Q: The target is a MarR family transcriptional regulator from Imperialibacter: MQNKYGFLIEVASRQIKQAFQRKLQQSGTGLTVDQWVVLDKLSGGPKSQVQVVEAVYKDPPTVTRILDLLGRKNLVVRQADPNDRRKFSVGLTPLGQAVIAQLKPVVDEYRNQGWQGLTDEDYMHLHRVMTKIVHNFEMESAATLMNLTAISDEKAA
The starting binder is a nanobody, numbered sequentially: EVQLVESGGGLVQPGGSLTLSCAASGFTPSSYDMAWYRQAPGKKRELVAYIFSGKFIVYMDSVKGRFTISRDNAKNSVYLQMNSLRAEDTAVYYCAKVNDDDDKDDVEDRLYWGQGTLVTVSS

Structure prediction before any mutation:
């Protein structure tokens, strides 16, 4: 029998995203959740645009639009890769670093709301289950992507 | 025409305080991101404090806890309260309007600057 927990995960994800969006709106940065996620992934250091796409699980045109918007706000900068001019490295500006660091109270408040009534044991089980599910689909996606690179990249959209 | 006029600079001893003012005209400051930058002799301009149009405020680590940016919409003015001043804070301070024009590659080309006000922190 098919498991119906996929819809429950979708509902939870939407509720979580909407709650975070309200907190970000109240903070006054003008950032969306999707924009914040890109900034957060860059807080550990510069990434290629391909690495950003992989880290945020969005299609390449969406990531390009987000990076353009963040660039206009002076939060990120693109630089040509000195070893491959067809590649670009994306990093946080000093403003982008400061925004991520100083949004920490907003992020902490949102995370605390999300964990109300949950135990450390609940977290351990959730982390294990979600990580396994993501890994299972990443292994499938990696195998599919390896096959598609020999044929065409147009079908990856 | 967009104009930004900084004032309030001067000579102050270490540990002292100053309030910088930026009078804006030709635009509505509350509708734009606004910032304070500074330039020490022989160095590039650097961001000090940034206030988003939505009122979120960001400080660089070098000034966090000592400086406060604020905005008075009734007076079309932006302020920088500087406390616990150090010799390293000696610089010309610039008020900046952040331009939303997206046809510029360099961030500094997207900023409109005032003429600056000199702050000297010396014993």
């Amino acid at each position: 029998m098919q498991n119906k927990y996929g819809f429950l995960i979708e509902v939870a994800s939407r509720q979580i995203k909407q709650a975070f969006q309200r907190k970000l709106q109240q903070s006054g940065t003008g950032l969306t959740v999707d924009q914040w996620v890109v900034l957060d992934k860059l807080s550990g250091g510069p990434k290629s645009q391909v690495q950003v796409v992989e880290a945020v699980y969005k299609d390449p045109p969406t990531v390009t639009r987000i990076l353009d918007l963040l660039g206009r706000k002076n939060l990120v900068v693109r630089q040509a890769d000195p070893n491959d001019r067809r590649k670009f490295s994306v990093g946080l500006t000093p403003l982008g670093q400061a925004v991520i660091a100083q949004l920490k109270p907003v992020v902490d408040e949102y995370r605390n709301q999300g964990w109300q009534g949950l135990t450390d044991e609940d977290y351990m089980h959730l982390h294990r289950v979600m990580t396994k599910i993501v890994h299972n689909f990443e292994m499938e996606s990696a195998a599919t992507l390896m096959n598609l690179t020999a044929i065409s990249d147009e079908k990856a959209a | 025409e967009v104009q930004l006029v900084e004032s309030g600079g001067g000579l102050v001893q270490p540990g002292g305080s100053l309030t910088l003012s930026c009078a804006a005209s030709g635009f509505t400051p509350s509708s734009y991101d606004m910032a304070w930058y500074r330039q020490a002799p022989g160095k590039k301009r650097e961001l000090v404090a940034y206030i988003f149009s939505g009122k979120f405020i960001v400080y660089m680590d070098s000034v966090k806890g000592r400086f406060t940016i604020s905005r008075d919409n009734a007076k079309n003015s932006v302020y920088l309260q500087m406390n616990s001043l150090r010799a390293e804070d000696t610089a010309v301070y610039y008020c900046a309007k952040v331009n939303d024009d997206d046809d510029k590659d360099d961030v500094e080309d997207r900023l409109y600057w005032g003429q600056g006000t000199l702050v000297t922190v010396s014993s």
All structures and binding effects here are computed, not measured.

The first mutant changes binder Phe56 to Leu and Asp102 to Trp. Phe56, in CDR2, lies against target Ser27, Gly28, Thr29, Gln102 and Leu103; Asp102, in CDR3, has no steady contact. Is predicted binding tighter or looser than for the starting template?

A: Looser, with no reliable pose. Leucine may cover that patch less fully than a flat ring, though either change could be responsible.

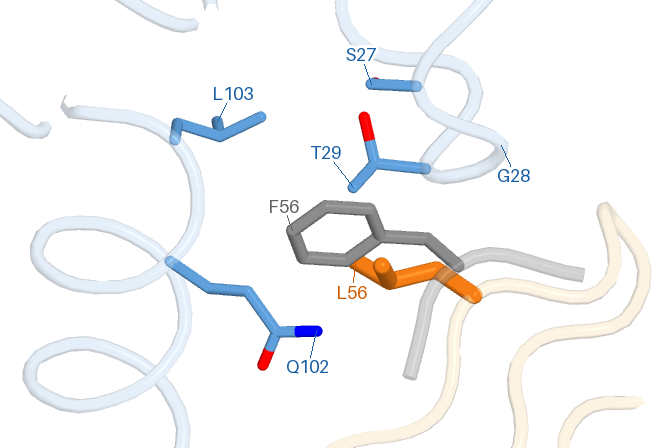
Binder Phe56 to Leu, old side chain gray and new orange, with target Ser27, Gly28, Thr29, Gln102 and Leu103 in blue. Throughout, dashed lines are the polar contacts of just the one model drawn; the text goes by what most predictions agree on, which may be fewer bonds.

Q: Binder Tyr50 rests on target Leu95. Does Tyr50 to Glu, with Asp102 to Glu, make the modelled binder stickier?

A: No, less sticky, and its predicted placement is uncertain. A carboxylate probably makes a poor partner for leucine.

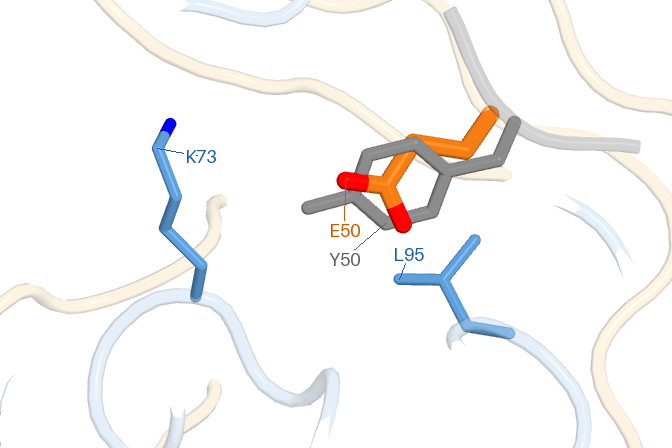
Binder Tyr50 to Glu, with target Lys73 and Leu95.

Q: Binder Val107 touches target Asn74, and binder Arg110 hydrogen-bonds to the target's Gly71 backbone. Is weaker binding expected from Phe56 to Gly, Val107 to Pro and Arg110 to Leu?

A: Yes, weaker binding is predicted. No clear pose emerges, but removing the ring plausibly leaves a gap.

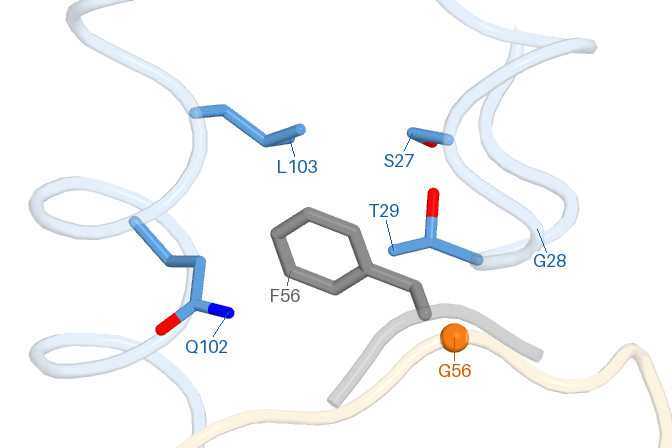
Binder Phe56 to Gly, with target Ser27, Gly28, Thr29, Gln102 and Leu103.

Q: Binder Asp100 has no stable contact. True or false: Asp100 to Pro with Arg110 to Leu is predicted to outperform the template.

A: False, they tie in the prediction, so the template stays. Pro100 makes no steady contact, while Leu110 leans on target Arg72, perhaps offsetting the lost hydrogen bond.

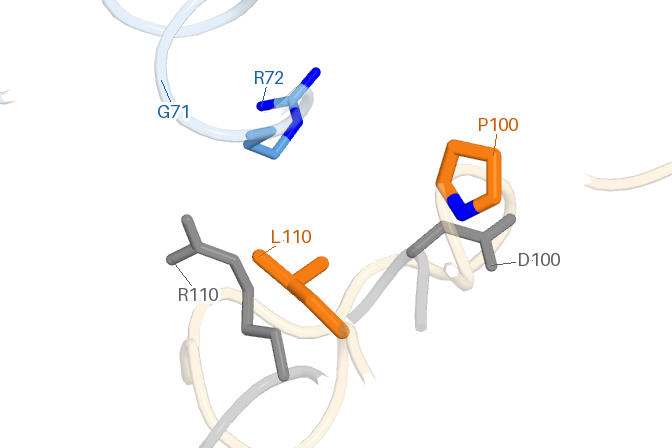
Binder Arg110 to Leu and Asp100 to Pro, with target Gly71 and Arg72.

Q: Binder Ile57 grazes target Gln102, and binder Val58 sits on target Leu95, Ala98 and Val99. Should Ile57 to Asn, Val58 to Glu and Val107 to Asn go into affinity maturation?

A: No; together they seem to undermine predicted binding. The pose is unresolved, but glutamate would probably put a charge against a nonpolar helix face.

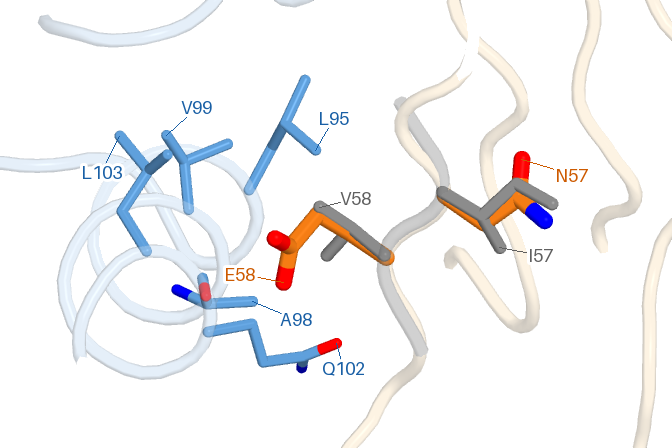
Binder Val58 to Glu and Ile57 to Asn, overlaid on the template's pose, with target Leu95, Ala98, Val99 and Gln102.

Q: Binder Tyr59 makes a backbone hydrogen bond to target Gln102. With Tyr59 to Phe and Val107 to Thr, is computed binding tighter or looser?

A: Looser, without a dependable pose. A backbone bond needs no tyrosine hydroxyl, so that contact does not explain the loss.

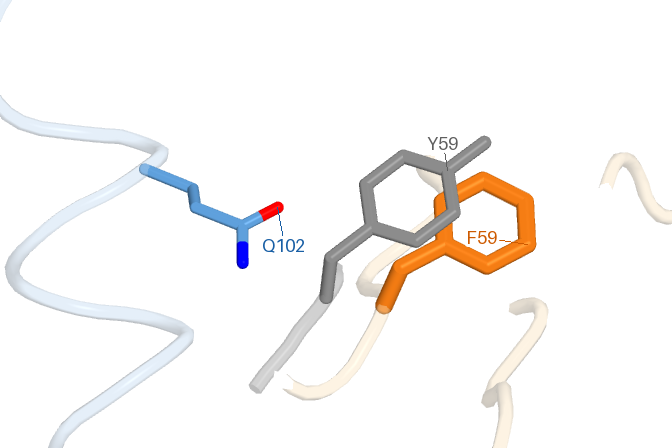
Binder Tyr59 to Phe, with target Gln102.

Q: Binder Phe52 meets target Thr29 and Val99, while binder Gly54 brushes target Ser27 and Gly28. Do Phe52 to Thr and Gly54 to Thr make the binder stickier?

A: No, it is predicted to be less sticky, with no settled placement. Threonine may be too small to replace the ring and too bulky to replace glycine.

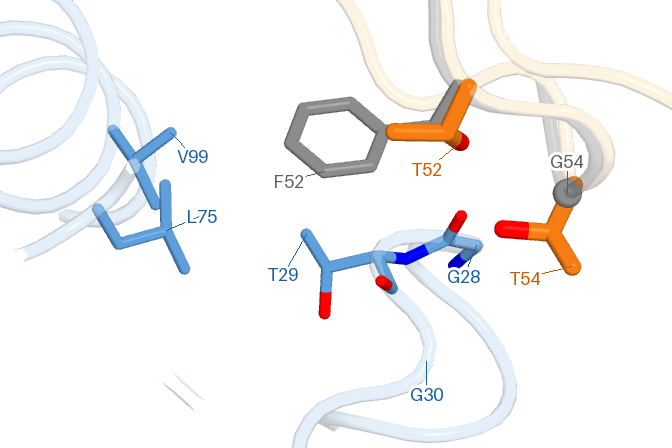
Binder Phe52 to Thr and Gly54 to Thr, overlaid on the template's pose, with target Gly28, Thr29 and Val99.

Q: Binder Pro29 and Leu111 lack steady contacts. Is weaker binding predicted for Pro29 to Val, Phe56 to Leu and Leu111 to Phe?

A: Yes, weaker binding is expected, and the pose is unclear. Leu56 now features in two losses with different companions, which casts suspicion on it.

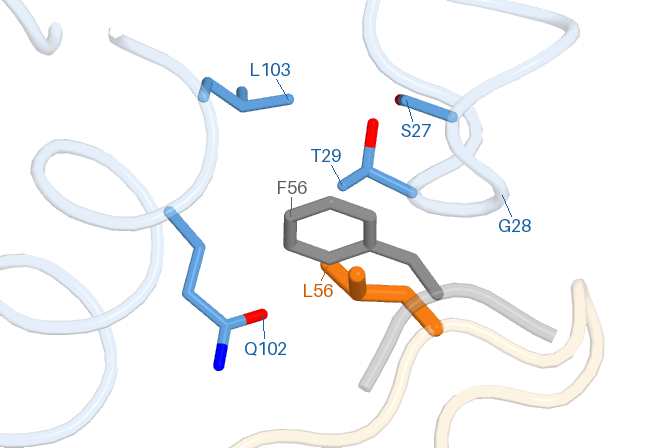
Binder Phe56 to Leu, with target Ser27, Gly28, Thr29, Gln102 and Leu103.

Q: True or false: Tyr50 to Gln, Phe56 to Thr and Ile57 to Gln, at binder positions facing target Leu95, Thr29 and Gln102, would outperform the template.

A: False, the mutant is predicted to underperform. It has no trustworthy pose, but these polar replacements probably give up too much hydrophobic surface.

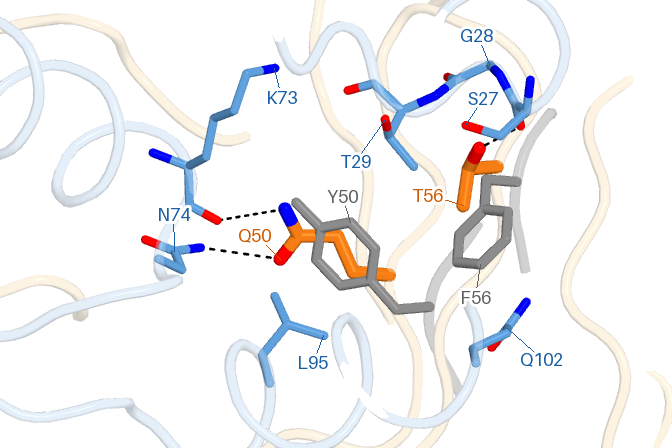
Binder Phe56 to Thr and Tyr50 to Gln, with target Gly28, Thr29, Leu95 and Gln102.

Q: Should binder Val58 to Ser, Tyr59 to His and Arg110 to Gln go forward? The old residues reach the target's Leu95 helix and Gly71 backbone.

A: No; predicted binding suffers, and no firm pose emerges. Small, polar serine may suit that helix face poorly, though its effect is not isolated.

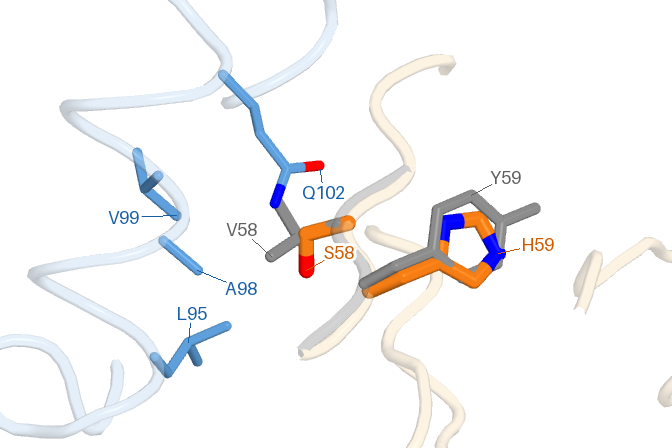
Binder Val58 to Ser and Tyr59 to His, overlaid on the template's pose, with target Leu95, Ala98, Val99 and Gln102.

Q: Binder Gly54 lies by target Gly28, and binder Val107 by target Asn74. Do Gly54 to Tyr and Val107 to Ser tighten or loosen modelled binding?

A: They loosen it, leaving the placement uncertain. Position 54 may have little room for a side chain, or serine may lose valine's packing.

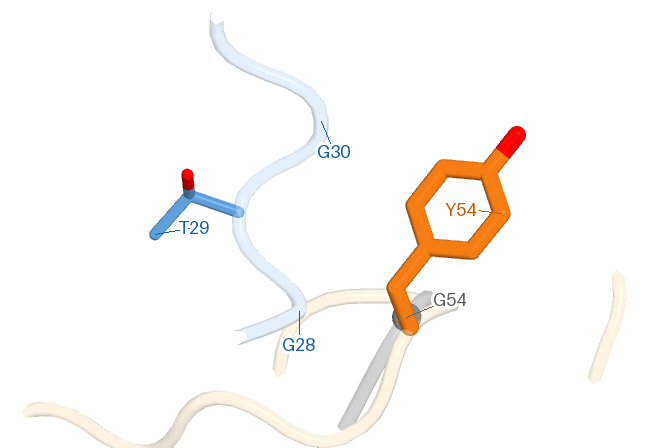
Binder Gly54 to Tyr, with target Gly28, Thr29 and Gly30.

Q: Binder Phe56 and Tyr59 both reach target Gln102. Do Phe56 to Tyr and Tyr59 to Gln make the binder stickier?

A: No, less sticky in the prediction, with no convincing pose. Even an added hydroxyl may be hard to accommodate at position 56.

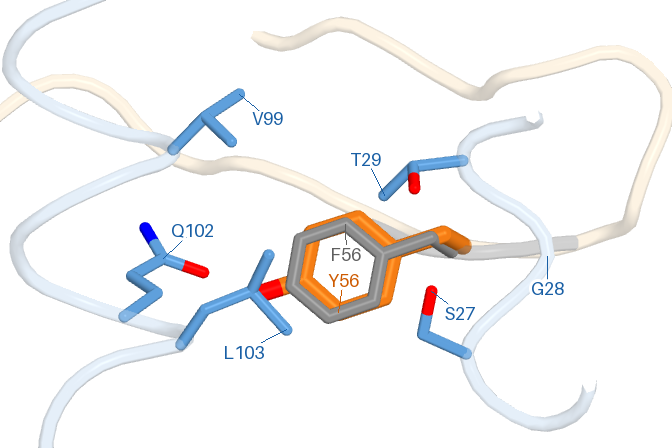
Binder Phe56 to Tyr, with target Gly28, Thr29, Val99, Gln102 and Leu103.

Q: Binder Lys55 skims target Gly28, and binder Asp103 has no lasting contact. Is weaker binding expected from Lys55 to Gly and Asp103 to Phe?

A: No; better binding is predicted, and this becomes the template. Gly55 still skims the same residue, while Phe103 settles against target Gly71 and Arg72. That added packing may explain the gain, although glycine could also ease the CDR2 turn.

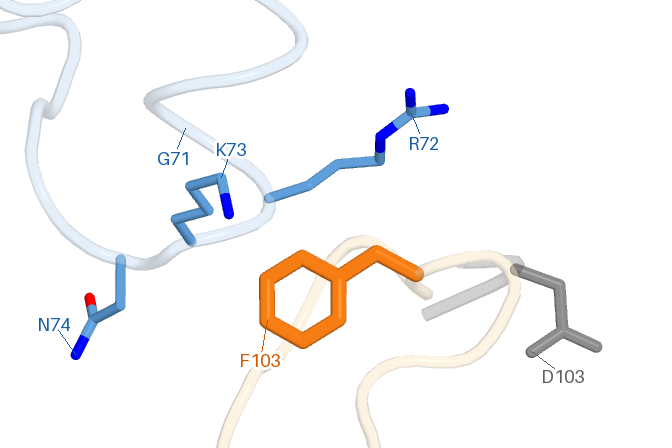
Binder Asp103 to Phe, the old binder overlaid on the new pose, with target Gly71, Arg72, Lys73 and Asn74.

Q: True or false: binder Phe56 to Ile, Tyr59 to Arg and Phe103 to Tyr would outperform this template. The old residues touch the target around Thr29, Gln102 and Arg72, respectively.

A: False, predicted binding is far worse, with no reliable pose. Branched isoleucine probably fits the ring's place badly, but the other changes may contribute.

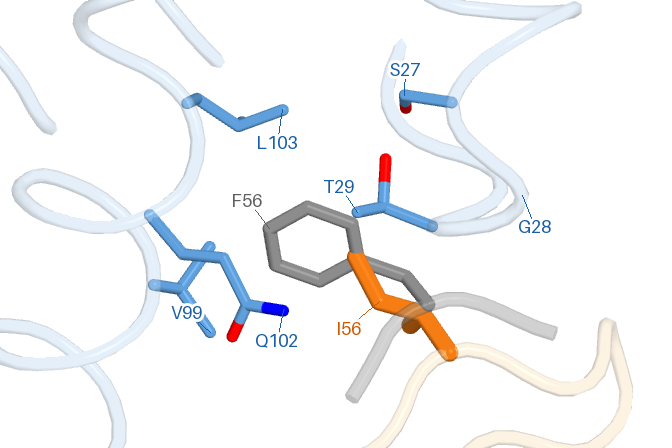
Binder Phe56 to Ile, with target Gly28, Thr29, Val99, Gln102 and Leu103.

Q: Should binder Ile57 to Leu and Tyr59 to Gln go into affinity maturation? Ile57 grazes target Gln102, to which Tyr59 makes its backbone bond.

A: Yes; they seem to boost predicted binding, and both join the template. Those contacts persist. Binder Met60 gains target Leu95, while binder Val58 loses target Val99 and binder Phe103 loses target Gly71, suggesting a small shift in seating. Since Gln59 is acceptable here, Tyr56 looks the likelier cause of their earlier joint loss.

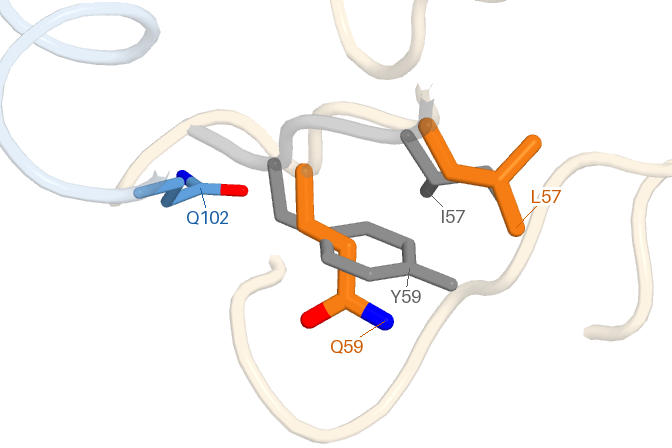
Binder Tyr59 to Gln and Ile57 to Leu, with target Gln102.

Q: Binder Tyr50 touches target Leu95, while binder Gly55 and Phe56 meet target Gly28. With Tyr50 to Phe, Gly55 to Pro and Phe56 to Ile, is computed binding tighter or looser?

A: Far looser, and the pose is unresolved. Both large losses share Ile56, though proline might also distort the turn.

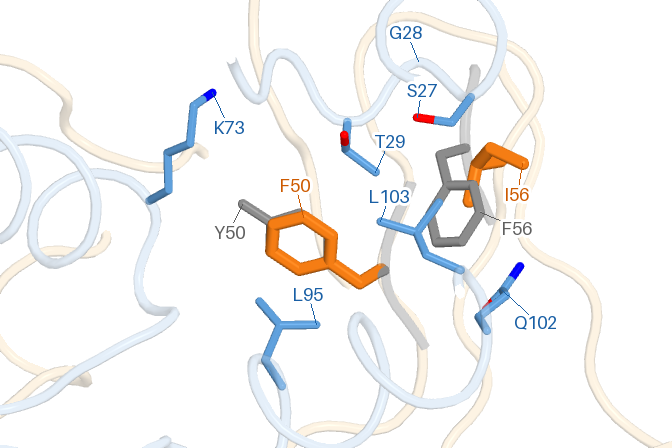
Binder Phe56 to Ile and Tyr50 to Phe, with target Gly28, Thr29, Leu95 and Gln102.

Q: In this template, binder Asp102 just reaches target Arg72, while binder Val107 and Asp109 lack steady contacts. Do Asp102 to Gly, Val107 to Tyr and Asp109 to Gly make it stickier?

A: Yes, it is predicted to be stickier, and all three are kept. Tyr107 lies against target Asn74, while neither glycine holds a contact. The ring may span a gap that valine cannot, and the glycines may help CDR3 adjust.

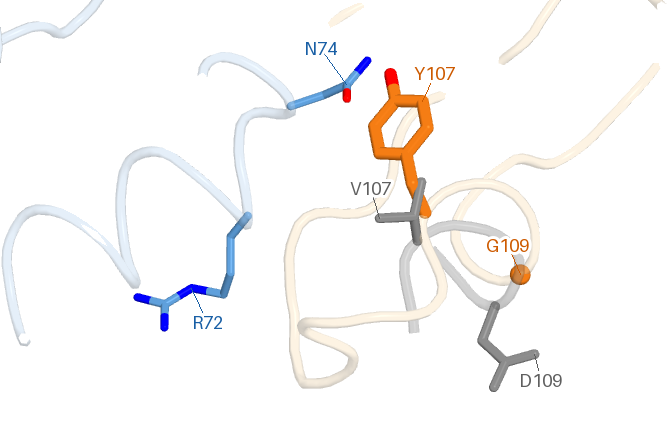
Binder Val107 to Tyr and Asp109 to Gly, with target Arg72 and Asn74.

Q: Binder Gln59 bonds to target Gln102, and binder Gly109 has no stable contact. Is weaker binding expected from Gln59 to Tyr and Gly109 to Asp?

A: Yes, weaker binding is predicted, so the template stays. Tyr59 keeps the backbone bond, but binder Met60 loses target Leu95, and binder Arg110 loses both its packing on target Arg72 and its hydrogen bond to that residue's backbone. Either change may therefore act through its neighbour.

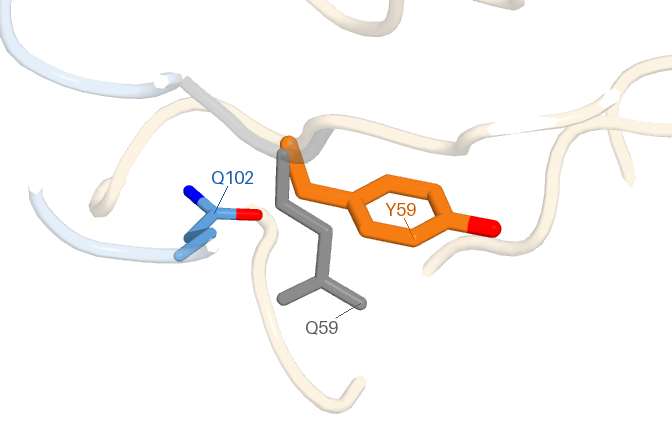
Binder Gln59 to Tyr, with target Gln102.

Q: Which design ranks best overall?

A: The one carrying Lys55 to Gly, Ile57 to Leu, Tyr59 to Gln, Asp102 to Gly, Asp103 to Phe, Val107 to Tyr and Asp109 to Gly. It is predicted to bind far better than the start, with moderate confidence in its interface: EVQLVESGGGLVQPGGSLTLSCAASGFTPSSYDMAWYRQAPGKKRELVAYIFSGGFLVQMDSVKGRFTISRDNAKNSVYLQMNSLRAEDTAVYYCAKVNDDGFKDDYEGRLYWGQGTLVTVSS

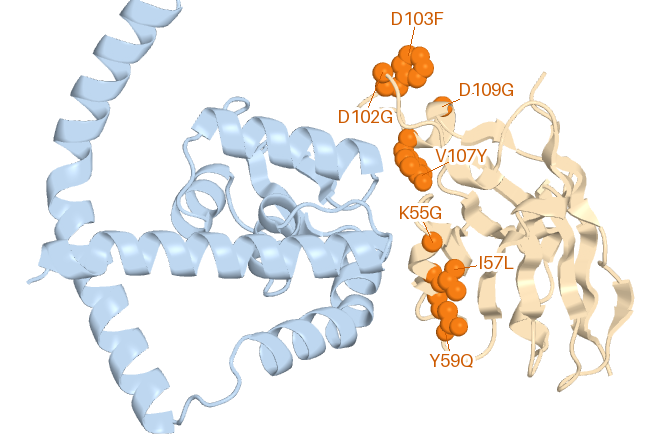
The final complex, target pale blue and binder pale orange, with side chains that differ from the start as orange spheres.

Q: What does this target want from a binder?

A: The predictions favor hydrophobic cover for the target helix bearing Leu95, Ala98 and Val99, supplied by binder Leu47, Tyr50, Phe52, Val58 and Met60. Binder Phe56 bridges that helix and the target's Ser27 to Thr29 stretch, where it forms a backbone-to-backbone hydrogen bond with Gly28. Every mutant replacing it ranks lower, although none changes it alone.

Around this core, they favor binder Gln59 by target Gln102, a tyrosine ring at binder 107 against target Asn74, and glycines at binder 55, 102 and 109, all supported only in combinations. Binder Arg110 engages target Arg72 but appears replaceable by leucine in the starting design, and binder Phe103 is not among the final contacts. The predictions argue against losing the rings at binder 52 and 56, adding bulk at 54, or putting charged or small polar side chains at 50 and 58.